Designing a minibinder against a bacterial DUF2336 protein

The target was a bacterial DUF2336 domain-containing protein, possibly a single domain of it. Its site was a largely helical surface, with a hydrophobic patch bordered by charged side chains. All structures and outcomes here came from computed models and an assessment of their interfaces, with nothing measured.

Target sequence: MNATNQKKNQKNNNNNEKKKKSLFQLIQDMTVSEKIKLAMKGDKEARTILMQDGNRMVQLAVLENPRITESEVVNICRSRNVDDEVLRRIANSREWSKLYQVRFSLVTNPKTPVAVSMRFISTLMANDLKSLAKSKSVPTAVATAARRAIARK

Starting binder, 63 residues: DVRDRLWDVFDAALDDDDGDDALLEEFRRFARDHAGSGDPRLLSPIAFFAEVLAYVRRQRRAR

Co-folded model of the target and the binder:
Amino acid sequence: MNATNQKKNQKNNNNNEKKKKSLFQLIQDMTVSEKIKLAMKGDKEARTILMQDGNRMVQLAVLENPRITESEVVNICRSRNVDDEVLRRIANSREWSKLYQVRFSLVTNPKTPVAVSMRFISTLMANDLKSLAKSKSVPTAVATAARRAIARK
Amino acid sequence: DVRDRLWDVFDAALDDDDGDDALLEEFRRFARDHAGSGDPRLLSPIAFFAEVLAYVRRQRRAR
Repeated sequence: MNATNQKKNQKNNNNNEKKKKSLFQLIQDMTVSEKIKLAMKGDKEARTILMQDGNRMVQLAVLENPRITESEVVNICRSRNVDDEVLRRIANSREWSKLYQVRFSLVTNPKTPVAVSMRFISTLMANDLKSLAKSKSVPTAVATAARRAIARK
Repeated sequence: DVRDRLWDVFDAALDDDDGDDALLEEFRRFARDHAGSGDPRLLSPIAFFAEVLAYVRRQRRAR
């Protein structure tokens, strides 16, 4: 029982690492069109690699993959390396912006457009607003709006 | 399903290098027919696929 579980876990982990390394090499040789197709149809490993691509259209294509997960979207919302249009599209998605963790991650990200962050501040919990009010990494307008939202609670 | 068919028409238009736009017009017709349904789950993919096709064709003309 224990040996079987260890063998299964080790095999799965090694296969994932080898697949990721090989897939990374394959992606480096792809055209933009090929990357867009892979972003929209590929698995989590492909989506993770492609969200770091410098091309805005490739990053946006990852968001259009119907298999994208909540945790992946939250990680994107925390990324300083994604195009601000990616953050804007997540914010405009009713399905994603209804999630508290998505809204908070967007507002704390300095890459998020200020107008987008301002939409969500009133929906944040008091402890998170206190963190925003003290933050040096967010625009002054966002920190000020957080302080005002605390006063209204 | 309709999203798989939308993908097939988009894929064909995306790979079309000959420049006569016949496959692009097939995509546009399919998109027009299904955008009229009002299904919000189809509207975002249709708009994005159109955006991609415009981008890629612009890049090809710039060469």

From the binder's first helix, Trp7 and Leu14 lay against target Lys37, while Asp11 and Asp15 paired with its charge. From the third helix, Phe48, Phe49, Val52 and Tyr55 covered the patch around target Met40 and Met57. Each variant was built on, and compared with, the best design so far, called the parent.

The first variant combined p.Phe49Ser and p.Glu51Trp in the third helix. Phe49 had rested on target Met40, and Glu51 had touched target Met57 and formed a salt bridge with Arg89. The mutations made predicted binding much weaker. No reliable pose emerged, perhaps because a hydrophobic contact and a charge pair were removed together.

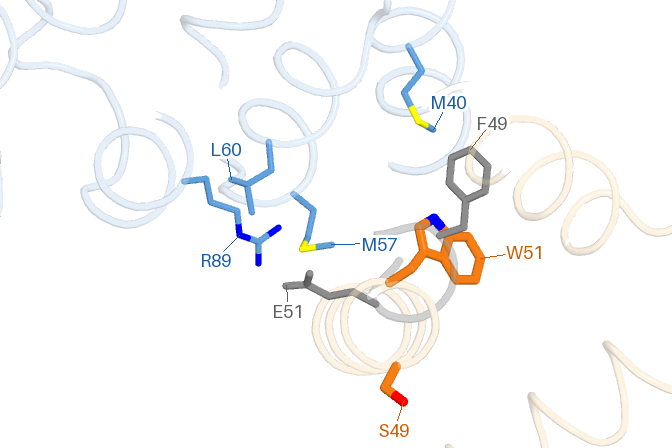
The p.Glu51Trp and p.Phe49Ser mutations laid onto the parent's pose, with old side chains gray, new ones orange, and target Met40, Met57, Leu60 and Arg89 blue. In every panel, a dashed line is a polar contact in that particular model; the text goes by what most predictions agree on, which may be fewer bonds.

Next came p.Leu14Tyr, p.Phe48Met and p.Val56Tyr. Leu14 had packed against target Ser33 and Lys37, Phe48 had nestled among target Met40, Met57, Leu60, Ala61 and Glu64, and Val56 had grazed Ser33. In the parent, this set seemed highly unfavorable to modelled binding. The binder could not be placed with confidence; losing the central ring or crowding by the tyrosines could each have been responsible.

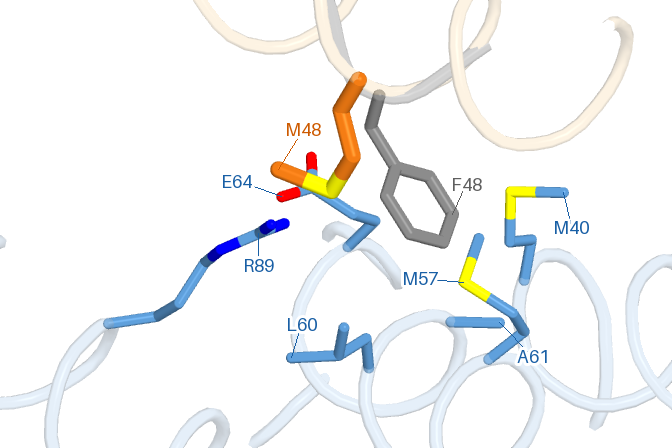
The p.Phe48Met mutation laid onto the parent's pose, among target Met40, Met57, Leu60, Ala61 and Glu64.

The mutations p.Leu14Pro, p.Asp15Val and p.Glu51Lys replaced the same leucine and the acids paired with target Lys37 and Arg89. They shifted predicted binding very unfavorably, leaving no dependable pose. Proline may have disrupted the first helix, and a lysine facing Arg89 would tend to be repelled.

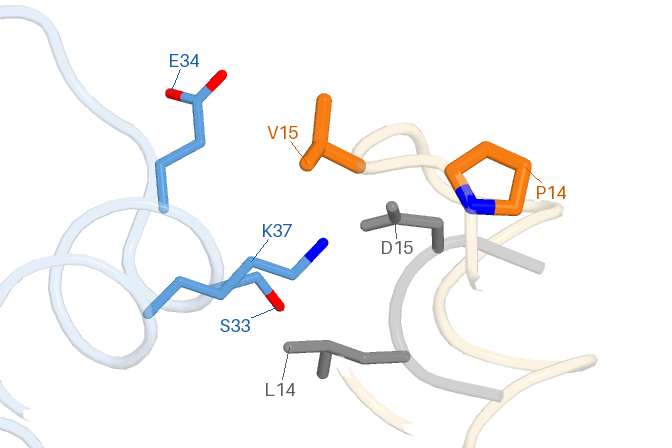
The p.Asp15Val and p.Leu14Pro mutations beside target Ser33, Glu34 and Lys37.

In the first helix, p.Arg3Phe and p.Trp7Met changed an arginine hydrogen-bonded to the backbone of target Glu64 and a tryptophan spanning target Lys37, Met40 and Lys41. If these mutations were made, the model indicated, binding would probably be compromised. Phe3 found target Pro66, while Met7 kept Met40 and Lys41 but missed Lys37. The new contact apparently did not repay the lost hydrogen bond and broad ring.

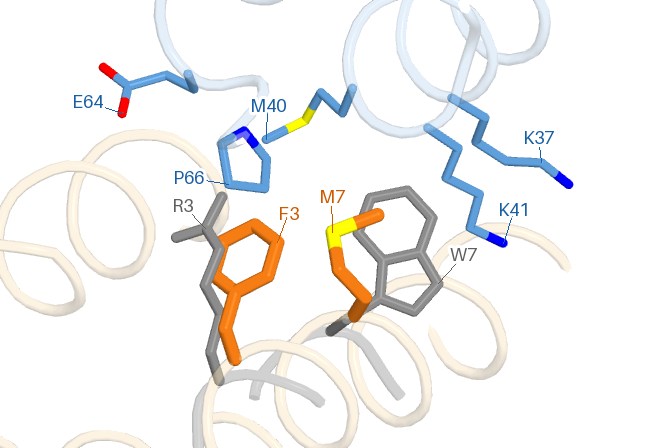
The p.Trp7Met and p.Arg3Phe mutations with target Lys37, Met40, Lys41, Glu64 and Pro66.

Another variant paired p.Asp15Asn with p.Phe48Ala, altering a charge partner of target Lys37 and the ring in the hydrophobic patch. In terms of predicted binding, it was severely impaired. No convincing complex formed, plausibly because alanine left the patch uncovered and asparagine could not supply a salt bridge.

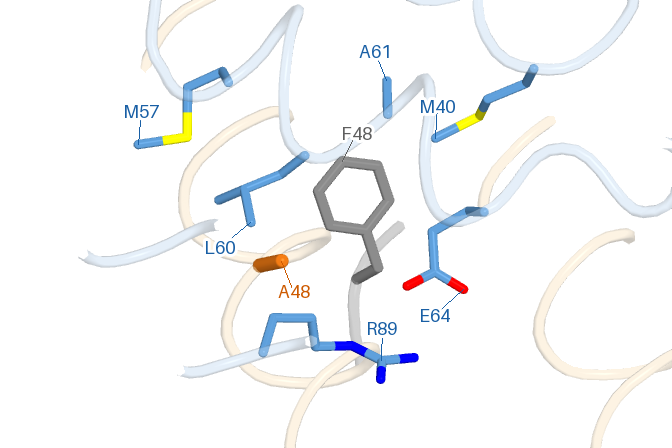
The p.Phe48Ala mutation amid target Met40, Met57, Leu60, Ala61 and Glu64.

With p.Asp11Trp and p.Tyr55Gln, the changes fell on another acid paired with target Lys37 and on a tyrosine that hydrogen-bonded to target Asn55 and leaned on Met57. They left the design a far weaker binder in the prediction. Its placement was uncertain, and the loss of either the charge or the aromatic face might have contributed.

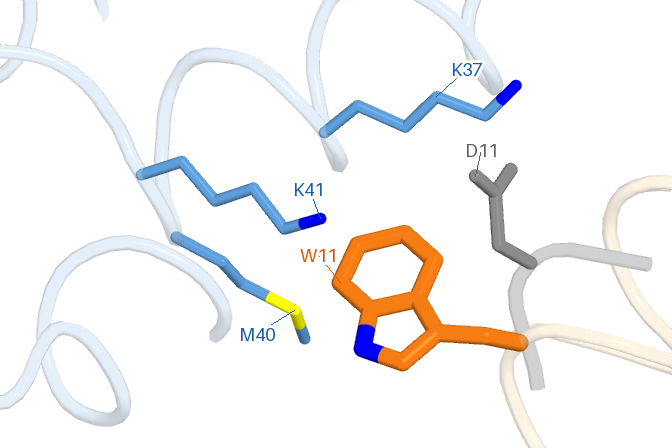
The p.Asp11Trp mutation near target Lys37, Met40 and Lys41.

The pair p.Leu14Ile and p.Gly19Asn altered the leucine on target Ser33 and Lys37 and a loop glycine with no consistent contact. This made computed binding weaker. Ile14 touched the same residues and Asn19 gained no partner, so the contacts did not explain the decline. The starting design remained the parent.

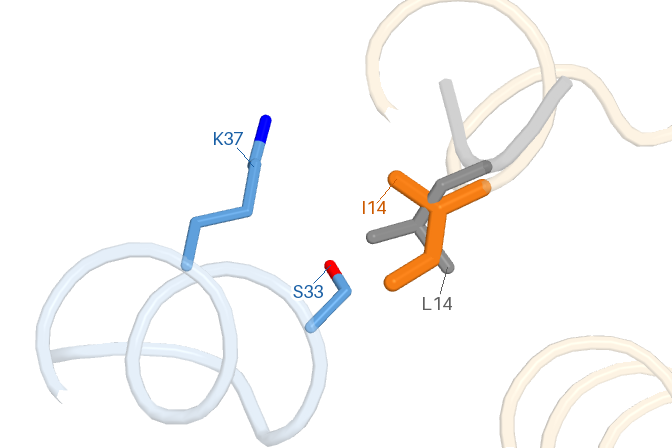
The p.Leu14Ile mutation against target Ser33 and Lys37.

Then p.Ala22Arg and p.Pro45Arg were introduced. Ala22, in the second helix, had no regular target contact, and Pro45, in the third, only brushed target Glu64. The pair appeared highly favorable to predicted binding, and this variant became the parent. Arg45 lay on target Met40 and engaged Glu64 through a salt bridge and a hydrogen bond to its backbone, a bond that binder Arg3 lost. Since Arg22 found no partner, position 45 seemed the likelier source, through these contacts or the removal of a helical proline, but neither mutation was tested alone.

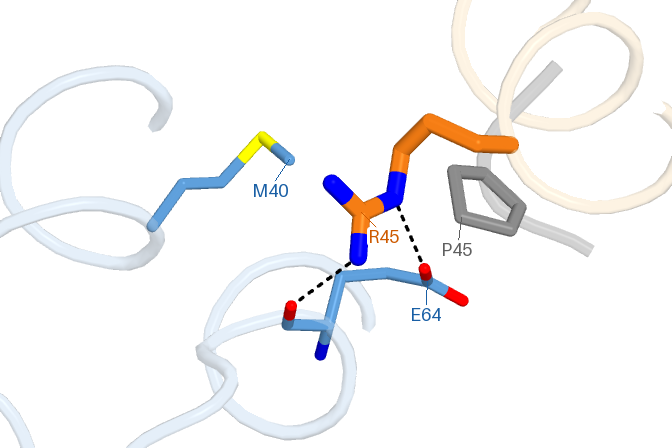
The p.Pro45Arg mutation with target Met40 and Glu64.

On this parent, p.Trp7Gln and p.Phe49Ile replaced aromatic residues that both touched target Met40. They shifted modelled binding unfavorably. Gln7 retained only target Lys41, and Ile49 made no lasting contact. Binder Phe10 moved onto Met40 and Asp11 switched from target Lys37 to Lys41, a rearrangement that seemingly could not make up for the rings.

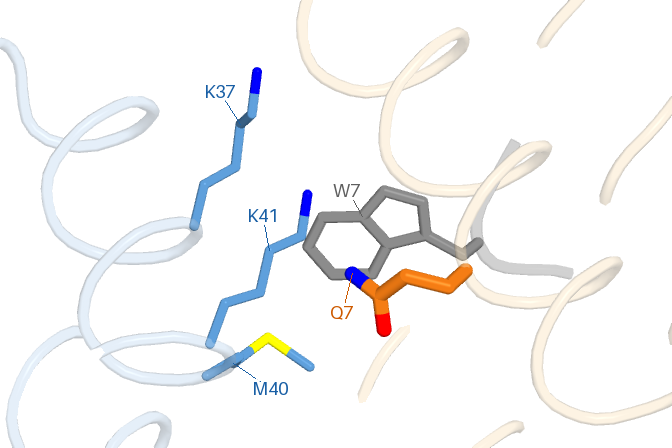
The p.Trp7Gln mutation beside target Lys37, Met40 and Lys41.

The same p.Trp7Gln was next combined with p.Val52Met, at a valine seated on target Ile36 and Met57. With these changes, binding would be expected to suffer. Gln7 only skimmed the target, and Met52 touched Ile36 and Met40, as binder Phe10 now did. Asp11 again switched lysines, and Arg45 lost its Met40 contact and its bond to the Glu64 backbone. The shared tryptophan loss was a plausible cause of both declines.

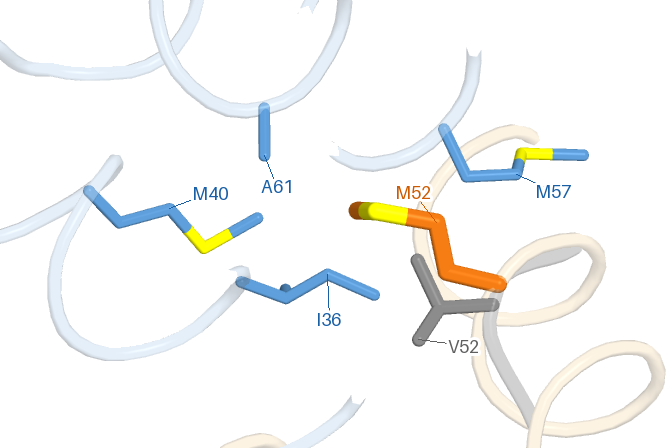
The p.Val52Met mutation among target Ile36, Met40, Met57 and Ala61.

The mutations p.Leu14Pro and p.Arg45His changed the leucine on target Ser33 and Lys37 and the arginine on target Met40 and Glu64. As for predicted binding, the variant was greatly impaired, with no trustworthy pose. Proline probably strained the helix, and histidine, shorter and mostly neutral, would be a poor substitute in a salt bridge.

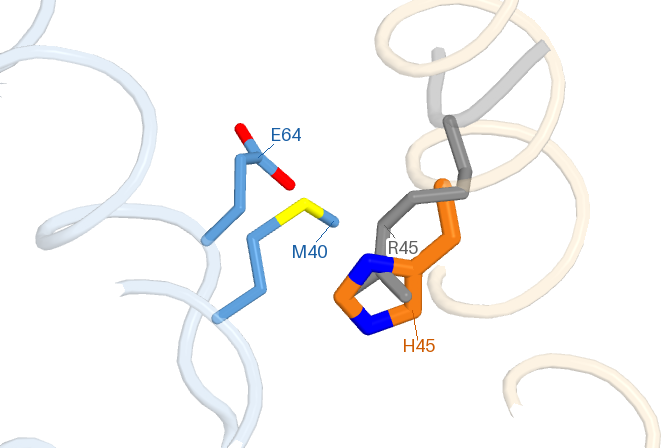
The p.Arg45His mutation near target Met40 and Glu64.

Together, p.Trp7Asp and p.Leu14Thr replaced the hydrophobic side chains lying along target Lys37. They left a much weaker predicted binder. Asp7 scarcely reached target Lys41, Thr14 hydrogen-bonded to Lys37, and binder Phe10 settled against that lysine, while Arg45 lost its salt bridge. Small polar groups apparently could not stand in for packing along the lysines' hydrocarbon stems.

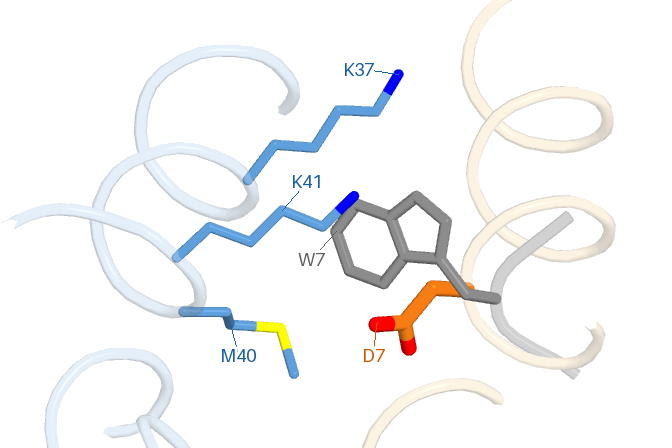
The p.Trp7Asp mutation with target Lys37, Met40 and Lys41.

A third-helix variant carried p.Arg45Lys, p.Glu51Val and p.Val52Ala, at residues whose target partners included Glu64, Arg89 and Ile36, respectively. The set made predicted binding weaker. Lys45 kept only the bond to the Glu64 backbone, Val51 touched target Met57, and Ala52 made only glancing contact. A new hydrogen bond from binder Arg60 to target Ser33 seemed too little to offset the lost salt bridges and packing.

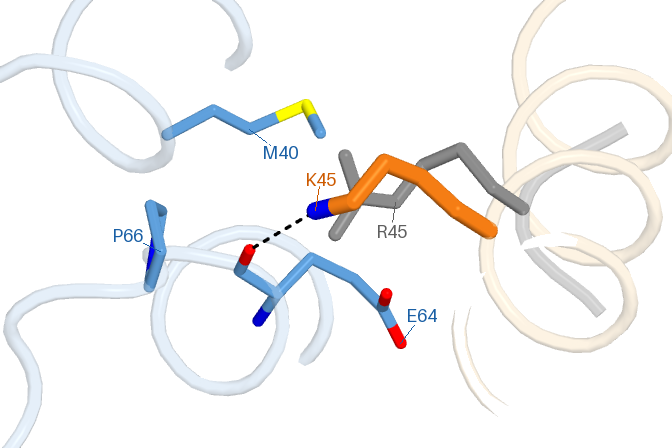
The p.Arg45Lys mutation beside target Met40, Glu64 and Pro66.

In p.Arg41Asn with p.Phe48Ile, the residues replaced were an arginine just reaching target Glu95 and the ring on target Met40, Leu60, Ala61 and Glu64. The combination seemed very unfavorable to computed binding, and no pose was well supported. Branched isoleucine may have filled the patch poorly, in keeping with the other variants lacking Phe48.

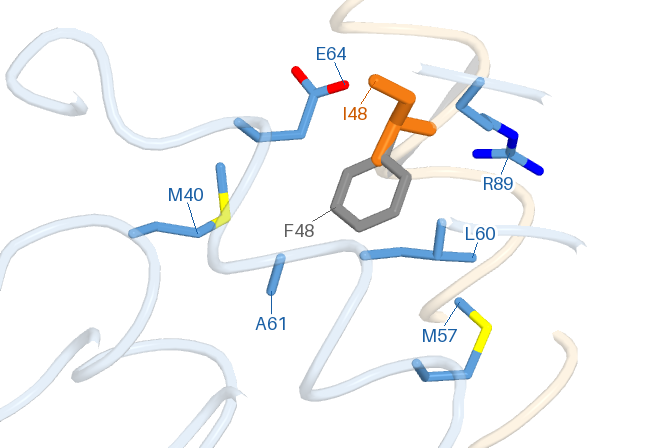
The p.Phe48Ile mutation laid onto the parent's pose, with target Met40, Met57, Leu60, Ala61 and Glu64.

The pair p.Asp15Glu and p.Val52Ala lengthened an acid bridged to target Lys37 and trimmed the valine on target Ile36 and Met57. It left predicted binding about where it was, and the parent was retained. Glu15 kept the salt bridge and added packing against Lys37, while Ala52 held only Met57. A small gain and loss may have cancelled, or neither mattered much.

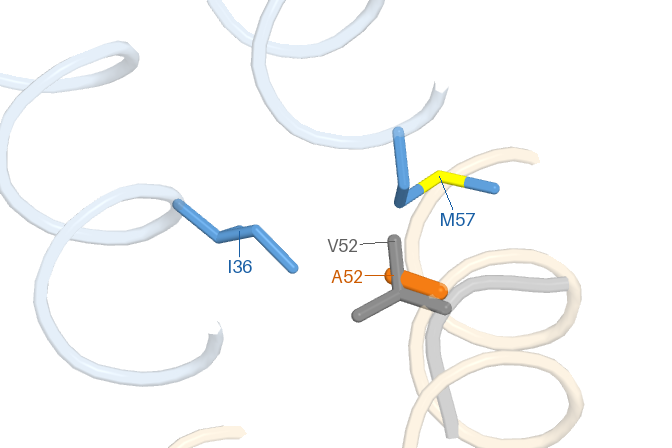
The p.Val52Ala mutation next to target Ile36 and Met57.

Alanines entered through p.Leu14Ala and p.Arg41Ala, where leucine had covered target Ser33 and Lys37 and arginine had lightly touched target Glu95. Were both made, the prediction suggested, binding would probably be badly compromised. Ala14 hardly reached Ser33 and Ala41 had no stable contact, although binder Asp11 gained packing against Lys37. Lost leucine bulk was a likely cause, but the arginine may also have mattered.

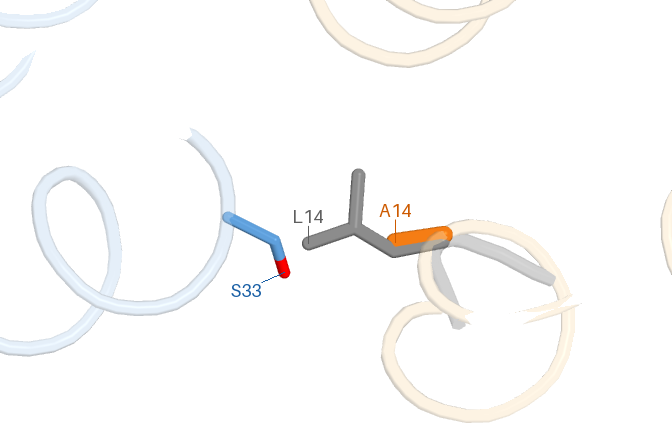
The p.Leu14Ala mutation by target Ser33, with the parent laid onto the variant's pose.

Next, p.Asp11Glu accompanied p.Val52Ala, changing the other aspartate paired with target Lys37 and the valine on Ile36 and Met57. This left the design a stronger predicted binder, and it became the parent. Glu11 both lay against Lys37 and kept the salt bridge, while Ala52 touched Met57. Because the same alanine had brought no gain alongside p.Asp15Glu, the extra reach appeared more useful at position 11.

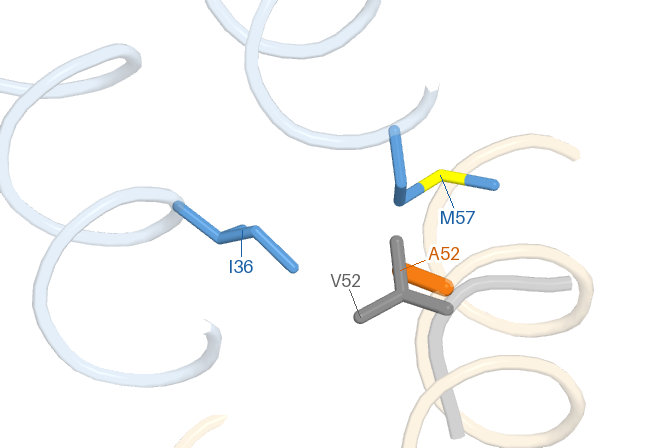
The p.Val52Ala mutation with target Ile36 and Met57.

The mutations p.Ala47Arg, p.Phe49Met and p.Val56Ile all lay in the third helix. Ala47 had no persistent contact, Phe49 rested on target Met40, and Val56 grazed target Val32, Ser33 and Ile36. They made predicted binding stronger and were kept. Ile56 packed against Val32 and Ile36, Met49 stayed on Met40, and Arg47 found no partner. Binder Phe10 and Arg41 gained packing on target Met40 and Glu95, respectively, and Ser44 hydrogen-bonded to Glu64, while Arg45 lost its earlier interactions. Fuller hydrophobic coverage may have helped, though no single mutation could be credited.

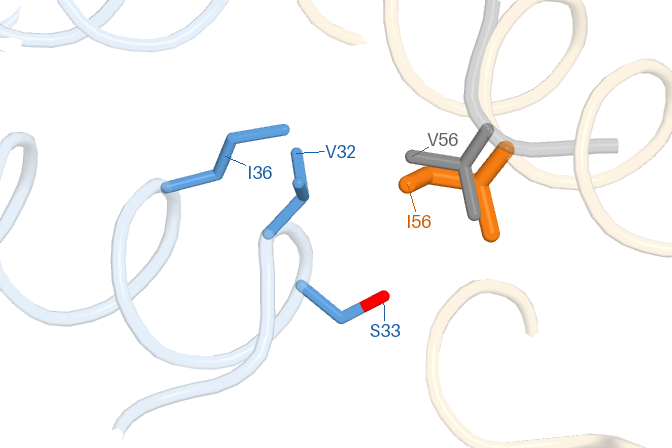
The p.Val56Ile mutation against target Val32, Ser33 and Ile36.

That variant was the best overall, with a confidently modelled interface and far better predicted binding than the start. It carried p.Asp11Glu, p.Ala22Arg, p.Pro45Arg, p.Ala47Arg, p.Phe49Met, p.Val52Ala and p.Val56Ile.

Final binder: DVRDRLWDVFEAALDDDDGDDRLLEEFRRFARDHAGSGDPRLLSRIRFMAEALAYIRRQRRAR

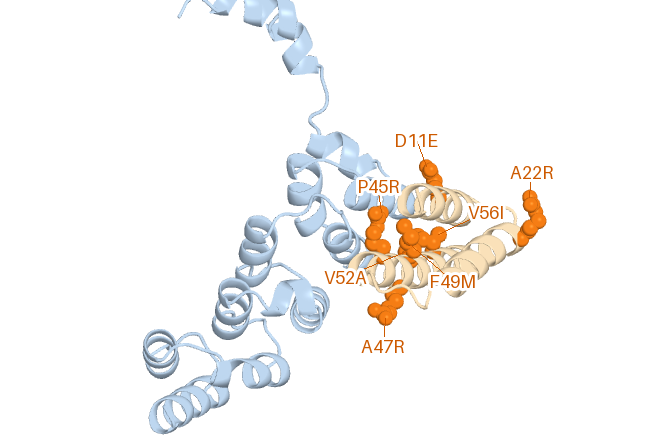
The whole final complex, with the target pale blue, the binder pale orange and side chains that differ from the start as orange spheres.

For this target, the predictions favored a hydrophobic center with complementary charges around it. On the binder's third helix, that meant aromatic Phe48 in the patch formed by target Ile36, Met40, Met57, Leu60 and Ala61, supported by Met49, Tyr55 and Ile56; position 52 could be as small as alanine. On the first helix, it meant bulky Trp7 and Leu14 along target Lys37, acids at 11 and 15 to meet its charge, and Phe10 against Met40. At the rim, binder Glu51 paired with target Arg89 and binder Arg41 with target Glu95, while Ser44 and the backbone of Arg45 hydrogen-bonded to target Glu64. Arginine in place of Pro45 accompanied the largest predicted gain, although its salt bridge did not persist.

Because mutations always came in groups, the warnings rested on recurring patterns. The predictions favored avoiding nonaromatic replacements for binder Phe48, smaller side chains in place of Trp7, loss of the acid at 51, and substitutes for Leu14, whether helix-breaking proline, a small residue or even isoleucine.